Side-chain substitutions in an antibody Fv against a ThiS family domain protein

The surface covered by this antibody Fv lay on a putative bacterial ThiS family domain protein. It was largely helical, with leucine, glycine and proline set among charged and polar side chains and bordered by loops.

Target sequence: MTPSGGLAMNIVLSGVLQKYAQYQREHSLAAETVQEAIQLLVGRFPAMGNVLLDSAGHPRKVHRMFLNGHQISPEQVGQCVKQEDRLEILTAIAGG

Starting design: VH: QVQLVQSGAEVKKPGSSVKVSCKASGGTFSQDLISWVRQAPGQGLEYLGWIVITLDDTKYNEKFKGRVTITADKSTSTAYMELSSLRSEDTAVYYCARSDEIDGYVYPFAYWGQGTMVTVSS VL: DVVMTQSPLSLPVTLGQPASISCRSSQSLSLRSGVIFLYWFQQRPGQSPRRLIYKASSRDSGVPDRFSGSGSGTDFTLKISRVEAEDVGVYYCMQSLLGPYTFGQGTKLEIK

The two are predicted to dock like this:
Amino acid sequence: MTPSGGLAMNIVLSGVLQKYAQYQREHSLAAETVQEAIQLLVGRFPAMGNVLLDSAGHPRKVHRMFLNGHQISPEQVGQCVKQEDRLEILTAIAGG
Amino acid sequence: QVQLVQSGAEVKKPGSSVKVSCKASGGTFSQDLISWVRQAPGQGLEYLGWIVITLDDTKYNEKFKGRVTITADKSTSTAYMELSSLRSEDTAVYYCARSDEIDGYVYPFAYWGQGTMVTVSS
Amino acid sequence: DVVMTQSPLSLPVTLGQPASISCRSSQSLSLRSGVIFLYWFQQRPGQSPRRLIYKASSRDSGVPDRFSGSGSGTDFTLKISRVEAEDVGVYYCMQSLLGPYTFGQGTKLEIK
Repeated sequence: MTPSGGLAMNIVLSGVLQKYAQYQREHSLAAETVQEAIQLLVGRFPAMGNVLLDSAGHPRKVHRMFLNGHQISPEQVGQCVKQEDRLEILTAIAGG
Repeated sequence: QVQLVQSGAEVKKPGSSVKVSCKASGGTFSQDLISWVRQAPGQGLEYLGWIVITLDDTKYNEKFKGRVTITADKSTSTAYMELSSLRSEDTAVYYCARSDEIDGYVYPFAYWGQGTMVTVSS
Repeated sequence: DVVMTQSPLSLPVTLGQPASISCRSSQSLSLRSGVIFLYWFQQRPGQSPRRLIYKASSRDSGVPDRFSGSGSGTDFTLKISRVEAEDVGVYYCMQSLLGPYTFGQGTKLEIK
């Protein structure tokens, strides 16, 4: 049985990325790692996978990720997350 | 009442192209996707790719390396799959399938078209 | 690519008896949220495939309760508690966690 609401972490999307998530900025997800949180987000919004991930399934370097304000690299997505952790995903502005 | 209606059977020569249509009707799904698979006679299912019609966003199986092009026409709710440089081994029934959305997650292959037989022969 | 391996590939069954089909994936398909990106499809002779099970164990609408799915991680099972004549066909598992989507080889269920 899933504990009520207490295990959720949050992904916060920059305005550019919100288009691919029905224009929703914040997403509450029950995940143990950053990678799992991204996989759950893609499960909700398949088109986000093409935007966020390269062909090998790793986050594209154009996106900067901040876990609780601290930048993490695509190689660090195996990092554990806790309840109420906040992962911000910011995209460098592409002209198209 | 979700329905997927595909275009009719085709006979093609090697080296040509085929474009199969898939018209979706019923229901509105904001992050819905249309997926394409094929099935050679007596064989299993092989995934080709998908499109999210509302975003014109596609993903392809790398196995087909530029031979498959998936497009859509939002105004008619129709997806298209074009396979180029046809070979005899491309003889198969081609299916489209539409996702559903359950508890916020998109699950593929919820509704299937009737299939389109494409025969490649000299 | 995630490799999906079904067993057995041919399954002759006596009417009214149970049937069990195994599917093994090369990578875990389970997430902590309870979302499992594993599906079962039935293809009756001459027909399009039909999704029976999503999330490894959730039956689609209109699927008889004699069909049940179970499993997590890399090992999944489809069971038919009492096989009926209409159950003849080929059964496929599939995953959607990582692209490309991949299917098992299929299990042909036949009545003895």

All structures and changes in binding described here were predicted by computation, and none was observed experimentally. HC and LC mark the binder's heavy and light chains, each numbered sequentially rather than by an antibody convention.

In the starting model, HC Tyr105 and HC Val106 covered target Leu40, Gly43, Arg44 and Pro46. CDR-H2 reached target Lys19, Tyr20, Ala47 and Asn50, while CDR-L1 met target Glu32, Glu36, Gln39 and Leu40. Each design was made from, and compared with, the best one so far, called the baseline.

1. The design with HC Q31M was predicted to underperform the baseline by a wide margin. In CDR-H1, HC Gln31 had rested against target Gln22, but with methionine the complex could not be modelled with confidence. Methionine has a similar length and lacks the amide, which suggested that this site preferred a polar group.

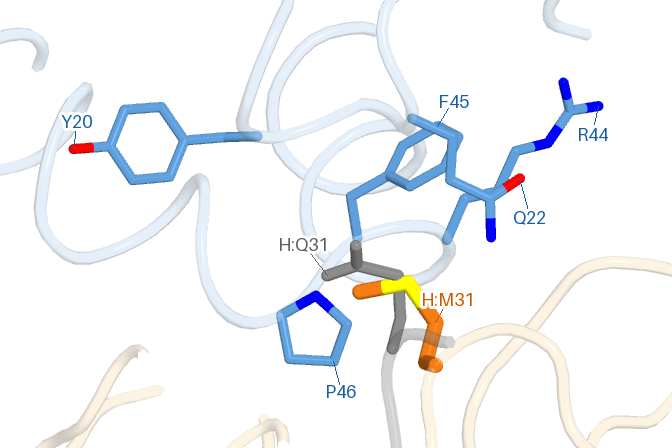
HC Q31M is shown near target Tyr20, Gln22, Arg44, Phe45 and Pro46, with the old side chain gray, the new one orange and target residues blue. Here and below, any dashes link polar atoms that lie close in one sampled model; the text follows the consensus of the predictions, so the two can differ.

2. Incorporating LC F37N greatly reduced predicted affinity. LC Phe37, in CDR-L1, had made no consistent contact with the target, yet asparagine left the binding arrangement uncertain. No lost contact explained this, although the aromatic ring may have supported the neighbouring loops in a way that a small amide could not.

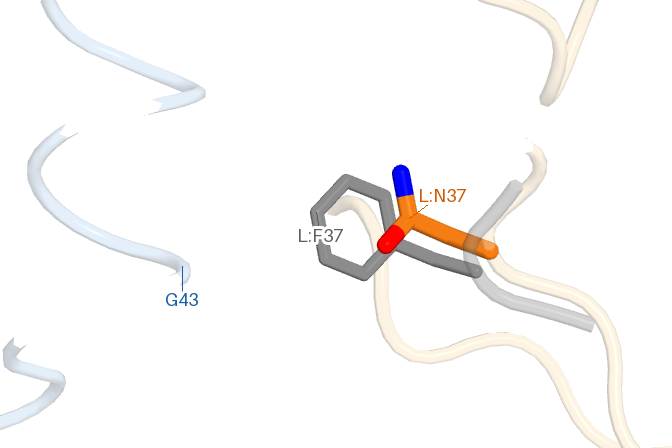
LC F37N is shown near target Gly43, with the variant superimposed on the earlier design's pose.

3. LC A56V strengthened modelled binding to the target. Neither alanine nor valine at this CDR-L2 position was in steady contact with it. Elsewhere, HC Gln31 gained a hydrogen bond to the backbone of target Arg44, and LC Leu97 came against target Gln39. The larger side chain presumably acted indirectly, through packing within the Fv. This design became the baseline.

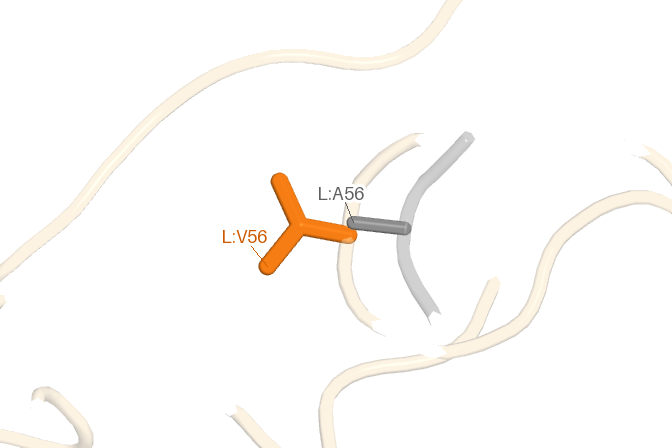
LC A56V is shown, with no target residue close enough to draw.

4. The design with LC S33M fell far below the baseline in predicted binding. LC Ser33, in CDR-L1, had formed a hydrogen bond to the backbone of target Ala30, and methionine gave no reliable model of the complex. Loss of the hydroxyl, or added bulk beside a target loop, could have been responsible. Serine was retained.

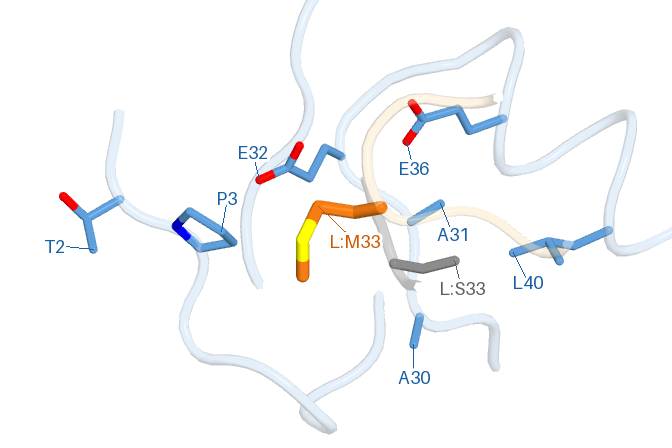
LC S33M is shown among target residues including Ala30, Ala31, Glu32 and Glu36.

5. Introducing HC K59Q sharply lowered computed affinity. HC Lys59, in CDR-H2, had lain against target Asn50. Glutamine only grazed that residue, and the binder moved on the target. The reach or positive charge of lysine may have helped to position this edge of the interface, and lysine was kept.

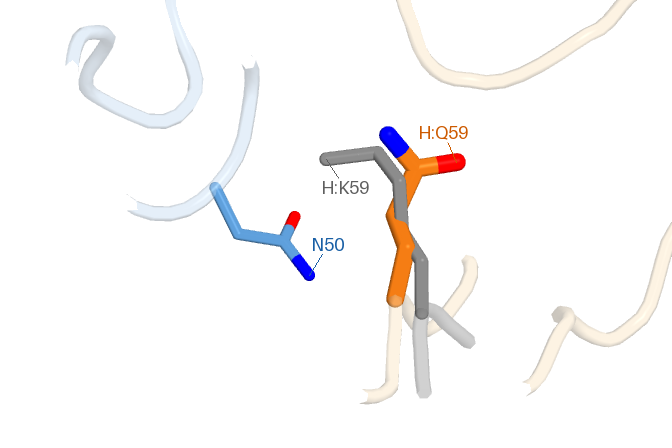
HC K59Q is shown beside target Asn50.

6. LC P100T strengthened predicted binding. This CDR-L3 residue had no persistent target contact before or after, so the contacts offered no explanation. Replacing proline frees the backbone and restores its amide hydrogen, which may have let the loop settle differently. The substitution joined LC A56V in the baseline.

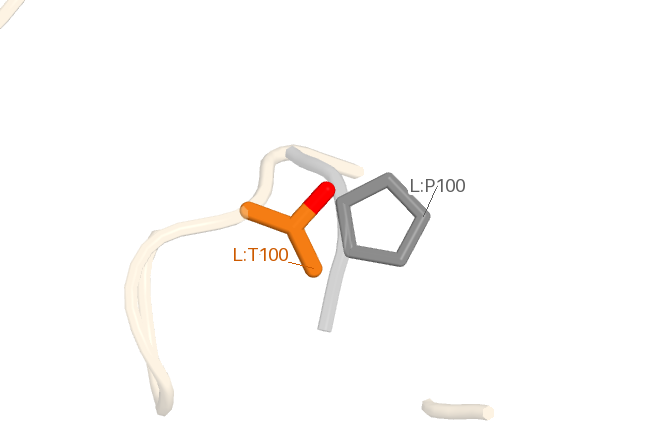
LC P100T is shown without target residues, as none lay near enough.

7. The design with HC Y105E greatly underperformed the baseline in the prediction. HC Tyr105, in CDR-H3, had lain across target Leu40, Gly43 and Arg44, whereas glutamate yielded no dependable placement of the binder. A helical glycine leaves a shallow hollow that a flat ring can cover. The possibility of pairing an acid with target Arg44 apparently did not make up for that cover.

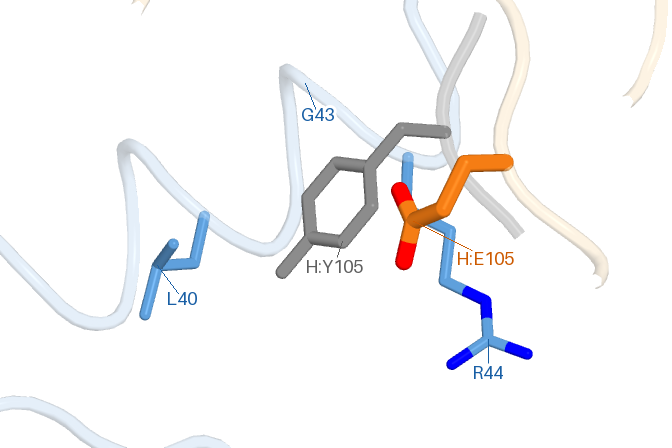
HC Y105E is shown with target Leu40, Gly43 and Arg44.

8. Incorporating HC Y105D also caused a large drop in predicted affinity. The tyrosine's fit against target Leu40, Gly43 and Arg44 again gave way to an uncertain complex. Aspartate is shorter than glutamate and similarly costly to remove from water, so both acids seemed poorly suited to this partly nonpolar patch. Tyrosine stayed.

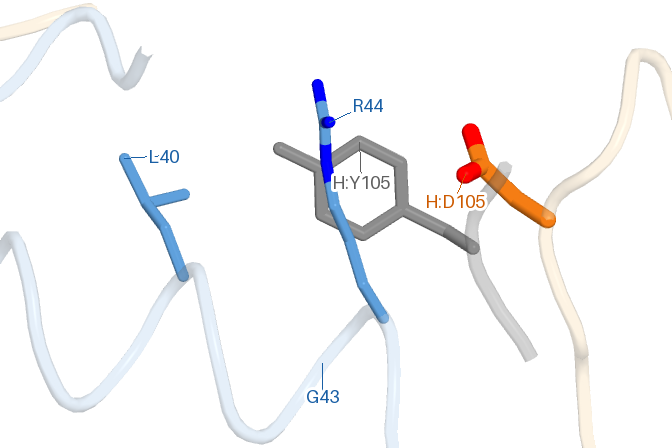
HC Y105D is shown with target Leu40, Gly43 and Arg44, the variant overlaid on the earlier design's pose.

9. LC V35W left modelled binding about as it was. Both side chains at this CDR-L1 position touched target Leu40, and in the variant LC Ser33 gained hydrogen bonding to target Glu36, partly through backbone atoms. There appeared to be room for a much larger hydrophobic residue, but no net reward for it, and valine was retained.

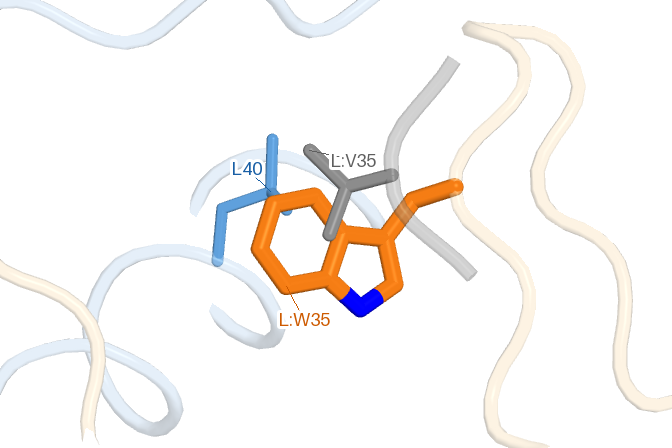
LC V35W is shown beside target Leu40.

10. The design with HC Q31N roughly matched the baseline in predicted binding. Glutamine had by now been touching target Phe45 as well as bonding to the backbone of target Arg44, and asparagine kept only the hydrogen bond. LC Ser33 gained a backbone hydrogen bond to target Glu36, while LC Arg32 lost its salt bridge with target Glu32. Taken with the methionine result, this suggested that the amide mattered more than length. The baseline was unchanged.

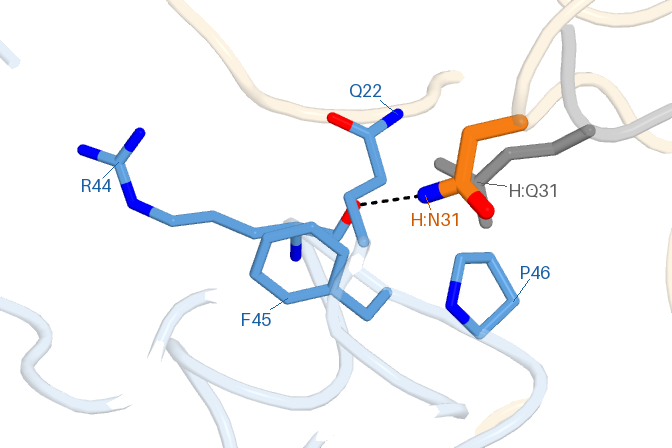
HC Q31N is shown with target Gln22, Arg44, Phe45 and Pro46.

11. Incorporating LC L38F boosted computed affinity. Neither leucine nor phenylalanine at this CDR-L1 position steadily engaged the target, but LC Ser33 gained a backbone hydrogen bond to target Glu36. That bond had also appeared in designs 9 and 10 without a net benefit, so it was unlikely to be the whole explanation. The ring may have improved packing beneath the loop. LC L38F was carried forward with LC A56V and LC P100T.

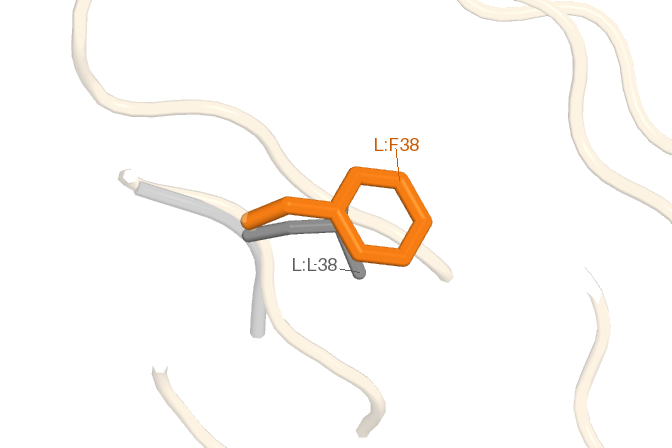
LC L38F is shown, with the target too distant to be drawn.

12. HC D103E left predicted binding essentially unchanged. HC Asp103, in CDR-H3, had only brushed target Arg44, and glutamate made no lasting contact. The charge was conserved and the lost contact had been marginal, which probably accounted for the tolerance. Aspartate remained in the baseline.

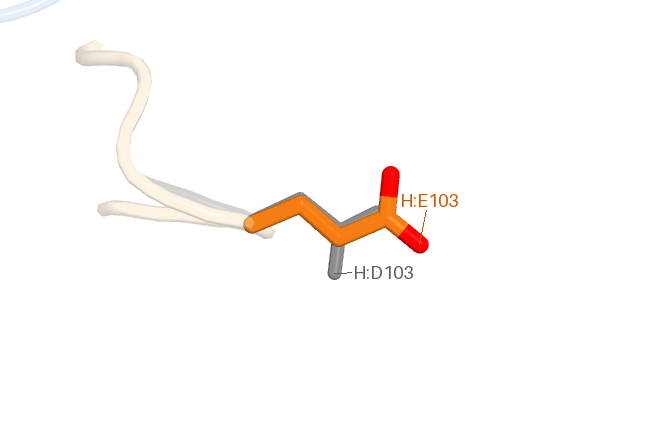
HC D103E is shown, with no target residue within drawing distance.

13. The design with HC Y105Q was predicted to fall far short of the baseline. Glutamine still touched target Gly43 and formed a hydrogen bond to the backbone of target Leu40, but it lacked the tyrosine's packing against target Leu40 and Arg44. LC Phe37 lost a contact that it had acquired with target Gly43, and LC Leu97 left target Gln39, although LC Leu98 reached target Gly57. Since a neutral replacement also fared poorly, the missing ring was a likelier common cause at this position than negative charge alone.

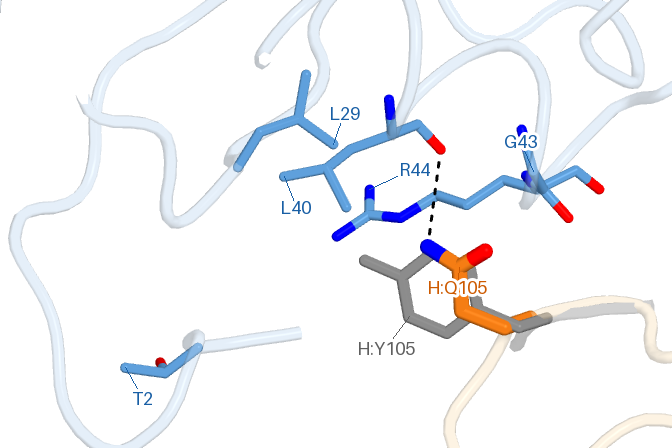
HC Y105Q is shown with target Thr2, Leu29, Leu40, Gly43 and Arg44.

14. Introducing HC G104Q did not appreciably alter predicted affinity. Glycine at this CDR-H3 position had scarcely reached target Arg44, whereas glutamine lay against it. LC Leu98 gained contact with target Gln39 and Leu53, but LC Arg32 and LC Ser33 lost their backbone hydrogen bonds to target Glu36. The gains and losses may have cancelled, and glycine was kept.

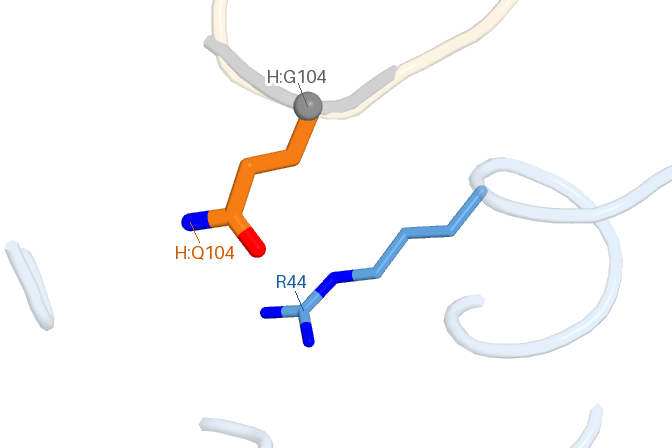
HC G104Q is shown beside target Arg44.

15. LC L31I left computed binding much the same. Isoleucine preserved the contacts that this CDR-L1 leucine had made with target Glu36 and Leu40. LC Arg32 additionally met target Leu7, while LC Ser33 lost its backbone hydrogen bond to target Glu36. The site seemed to accept either branching pattern in an aliphatic side chain of this size. The baseline kept leucine.

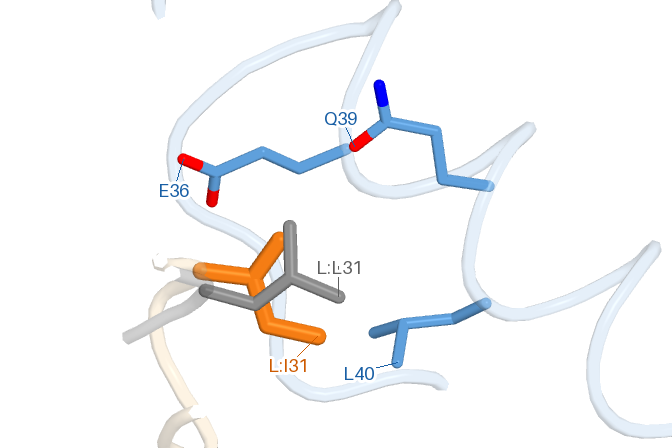
LC L31I is shown with target Glu36, Gln39 and Leu40.

16. The design with LC R32K was predicted to be about level with the baseline. Like arginine, lysine at this CDR-L1 position rested on target Glu32 and made a backbone hydrogen bond to target Glu36, but the salt bridge with target Glu32 disappeared. As in design 10, that bridge seemed dispensable, perhaps because water competes well for charges at a protein surface. Arginine was retained.

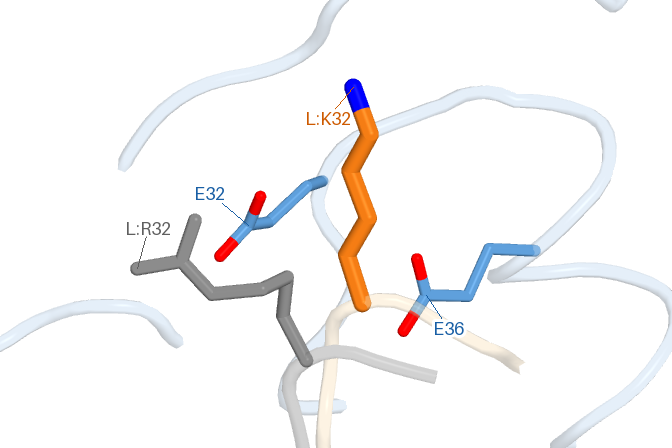
LC R32K is shown with target Glu32 and Glu36.

17. Incorporating HC V106Y greatly reduced modelled affinity. Tyrosine preserved both the main-chain hydrogen bond between this CDR-H3 residue and target Gly43 and the contact with target Pro46. LC Leu98 also gained contact with target Gln39 and Leu53. The contacts therefore did not explain the result, though a bulky ring may have strained a loop held so close to the target backbone. Valine stayed.

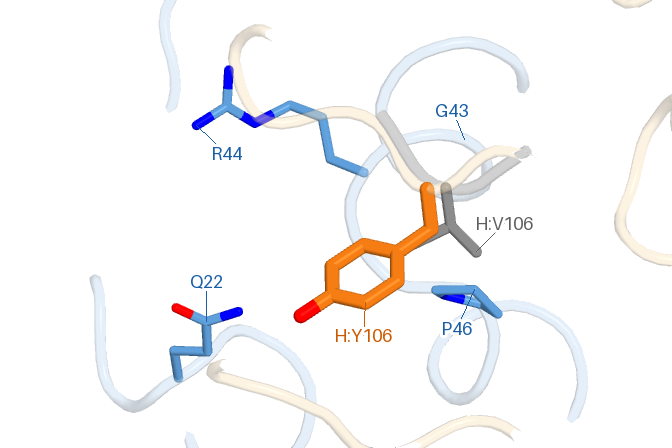
HC V106Y is shown with target Gln22, Gly43, Arg44 and Pro46.

18. LC L31H severely weakened predicted binding. Leucine had sat against target Glu36 and Leu40, whereas histidine found no stable contact and the binder shifted position. Because isoleucine had been tolerated, the flat, polar imidazole was probably a poor replacement for an aliphatic group on this part of the helix. The substitution was not adopted.

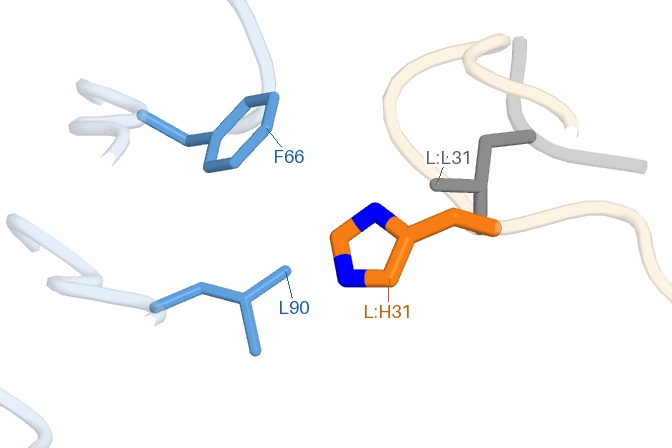
LC L31H is shown with target Phe66 and Leu90, the old binder superimposed on the new pose.

The best design overall was design 11, which combined LC A56V, LC P100T and LC L38F. It was predicted to bind far better than the starting design, and its interface was modelled with confidence.

Final design: VH: QVQLVQSGAEVKKPGSSVKVSCKASGGTFSQDLISWVRQAPGQGLEYLGWIVITLDDTKYNEKFKGRVTITADKSTSTAYMELSSLRSEDTAVYYCARSDEIDGYVYPFAYWGQGTMVTVSS VL: DVVMTQSPLSLPVTLGQPASISCRSSQSLSLRSGVIFFYWFQQRPGQSPRRLIYKVSSRDSGVPDRFSGSGSGTDFTLKISRVEAEDVGVYYCMQSLLGTYTFGQGTKLEIK

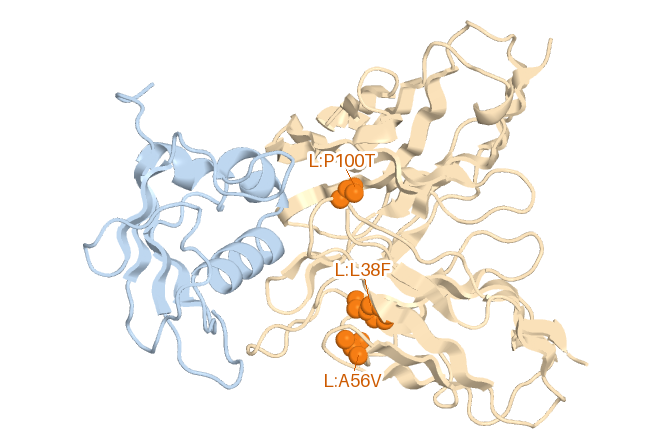
The final complex is shown with the target pale blue, the binder pale orange and the side chains of LC A56V, LC P100T and LC L38F as orange spheres.

For this target, the predictions favored close, largely hydrophobic cover of the stretch from Glu36 to Pro46. They preferred the aromatic HC Tyr105 over target Leu40, Gly43 and Arg44, and the compact HC Val106 beside target Pro46, with its backbone bonded to target Gly43. LC position 31 called for leucine or isoleucine against target Glu36 and Leu40, while LC position 35 accepted valine or tryptophan. LC Phe37, which met target Gly43 in the final model, was best left aromatic.

Around this centre, the predictions favored an amide at HC position 31 for the backbone of target Arg44, the small LC Ser33 beside target Ala30, and lysine at HC position 59 near target Asn50. They disfavored acids or glutamine in place of HC Tyr105, tyrosine in place of HC Val106, histidine in place of LC Leu31, and methionine in place of HC Gln31 or LC Ser33. New contacts alone did not ensure stronger predicted binding. Every gain came from a light-chain position without steady target contact, so the predictions favored preserving the central contacting side chains while adjusting the residues that probably supported them.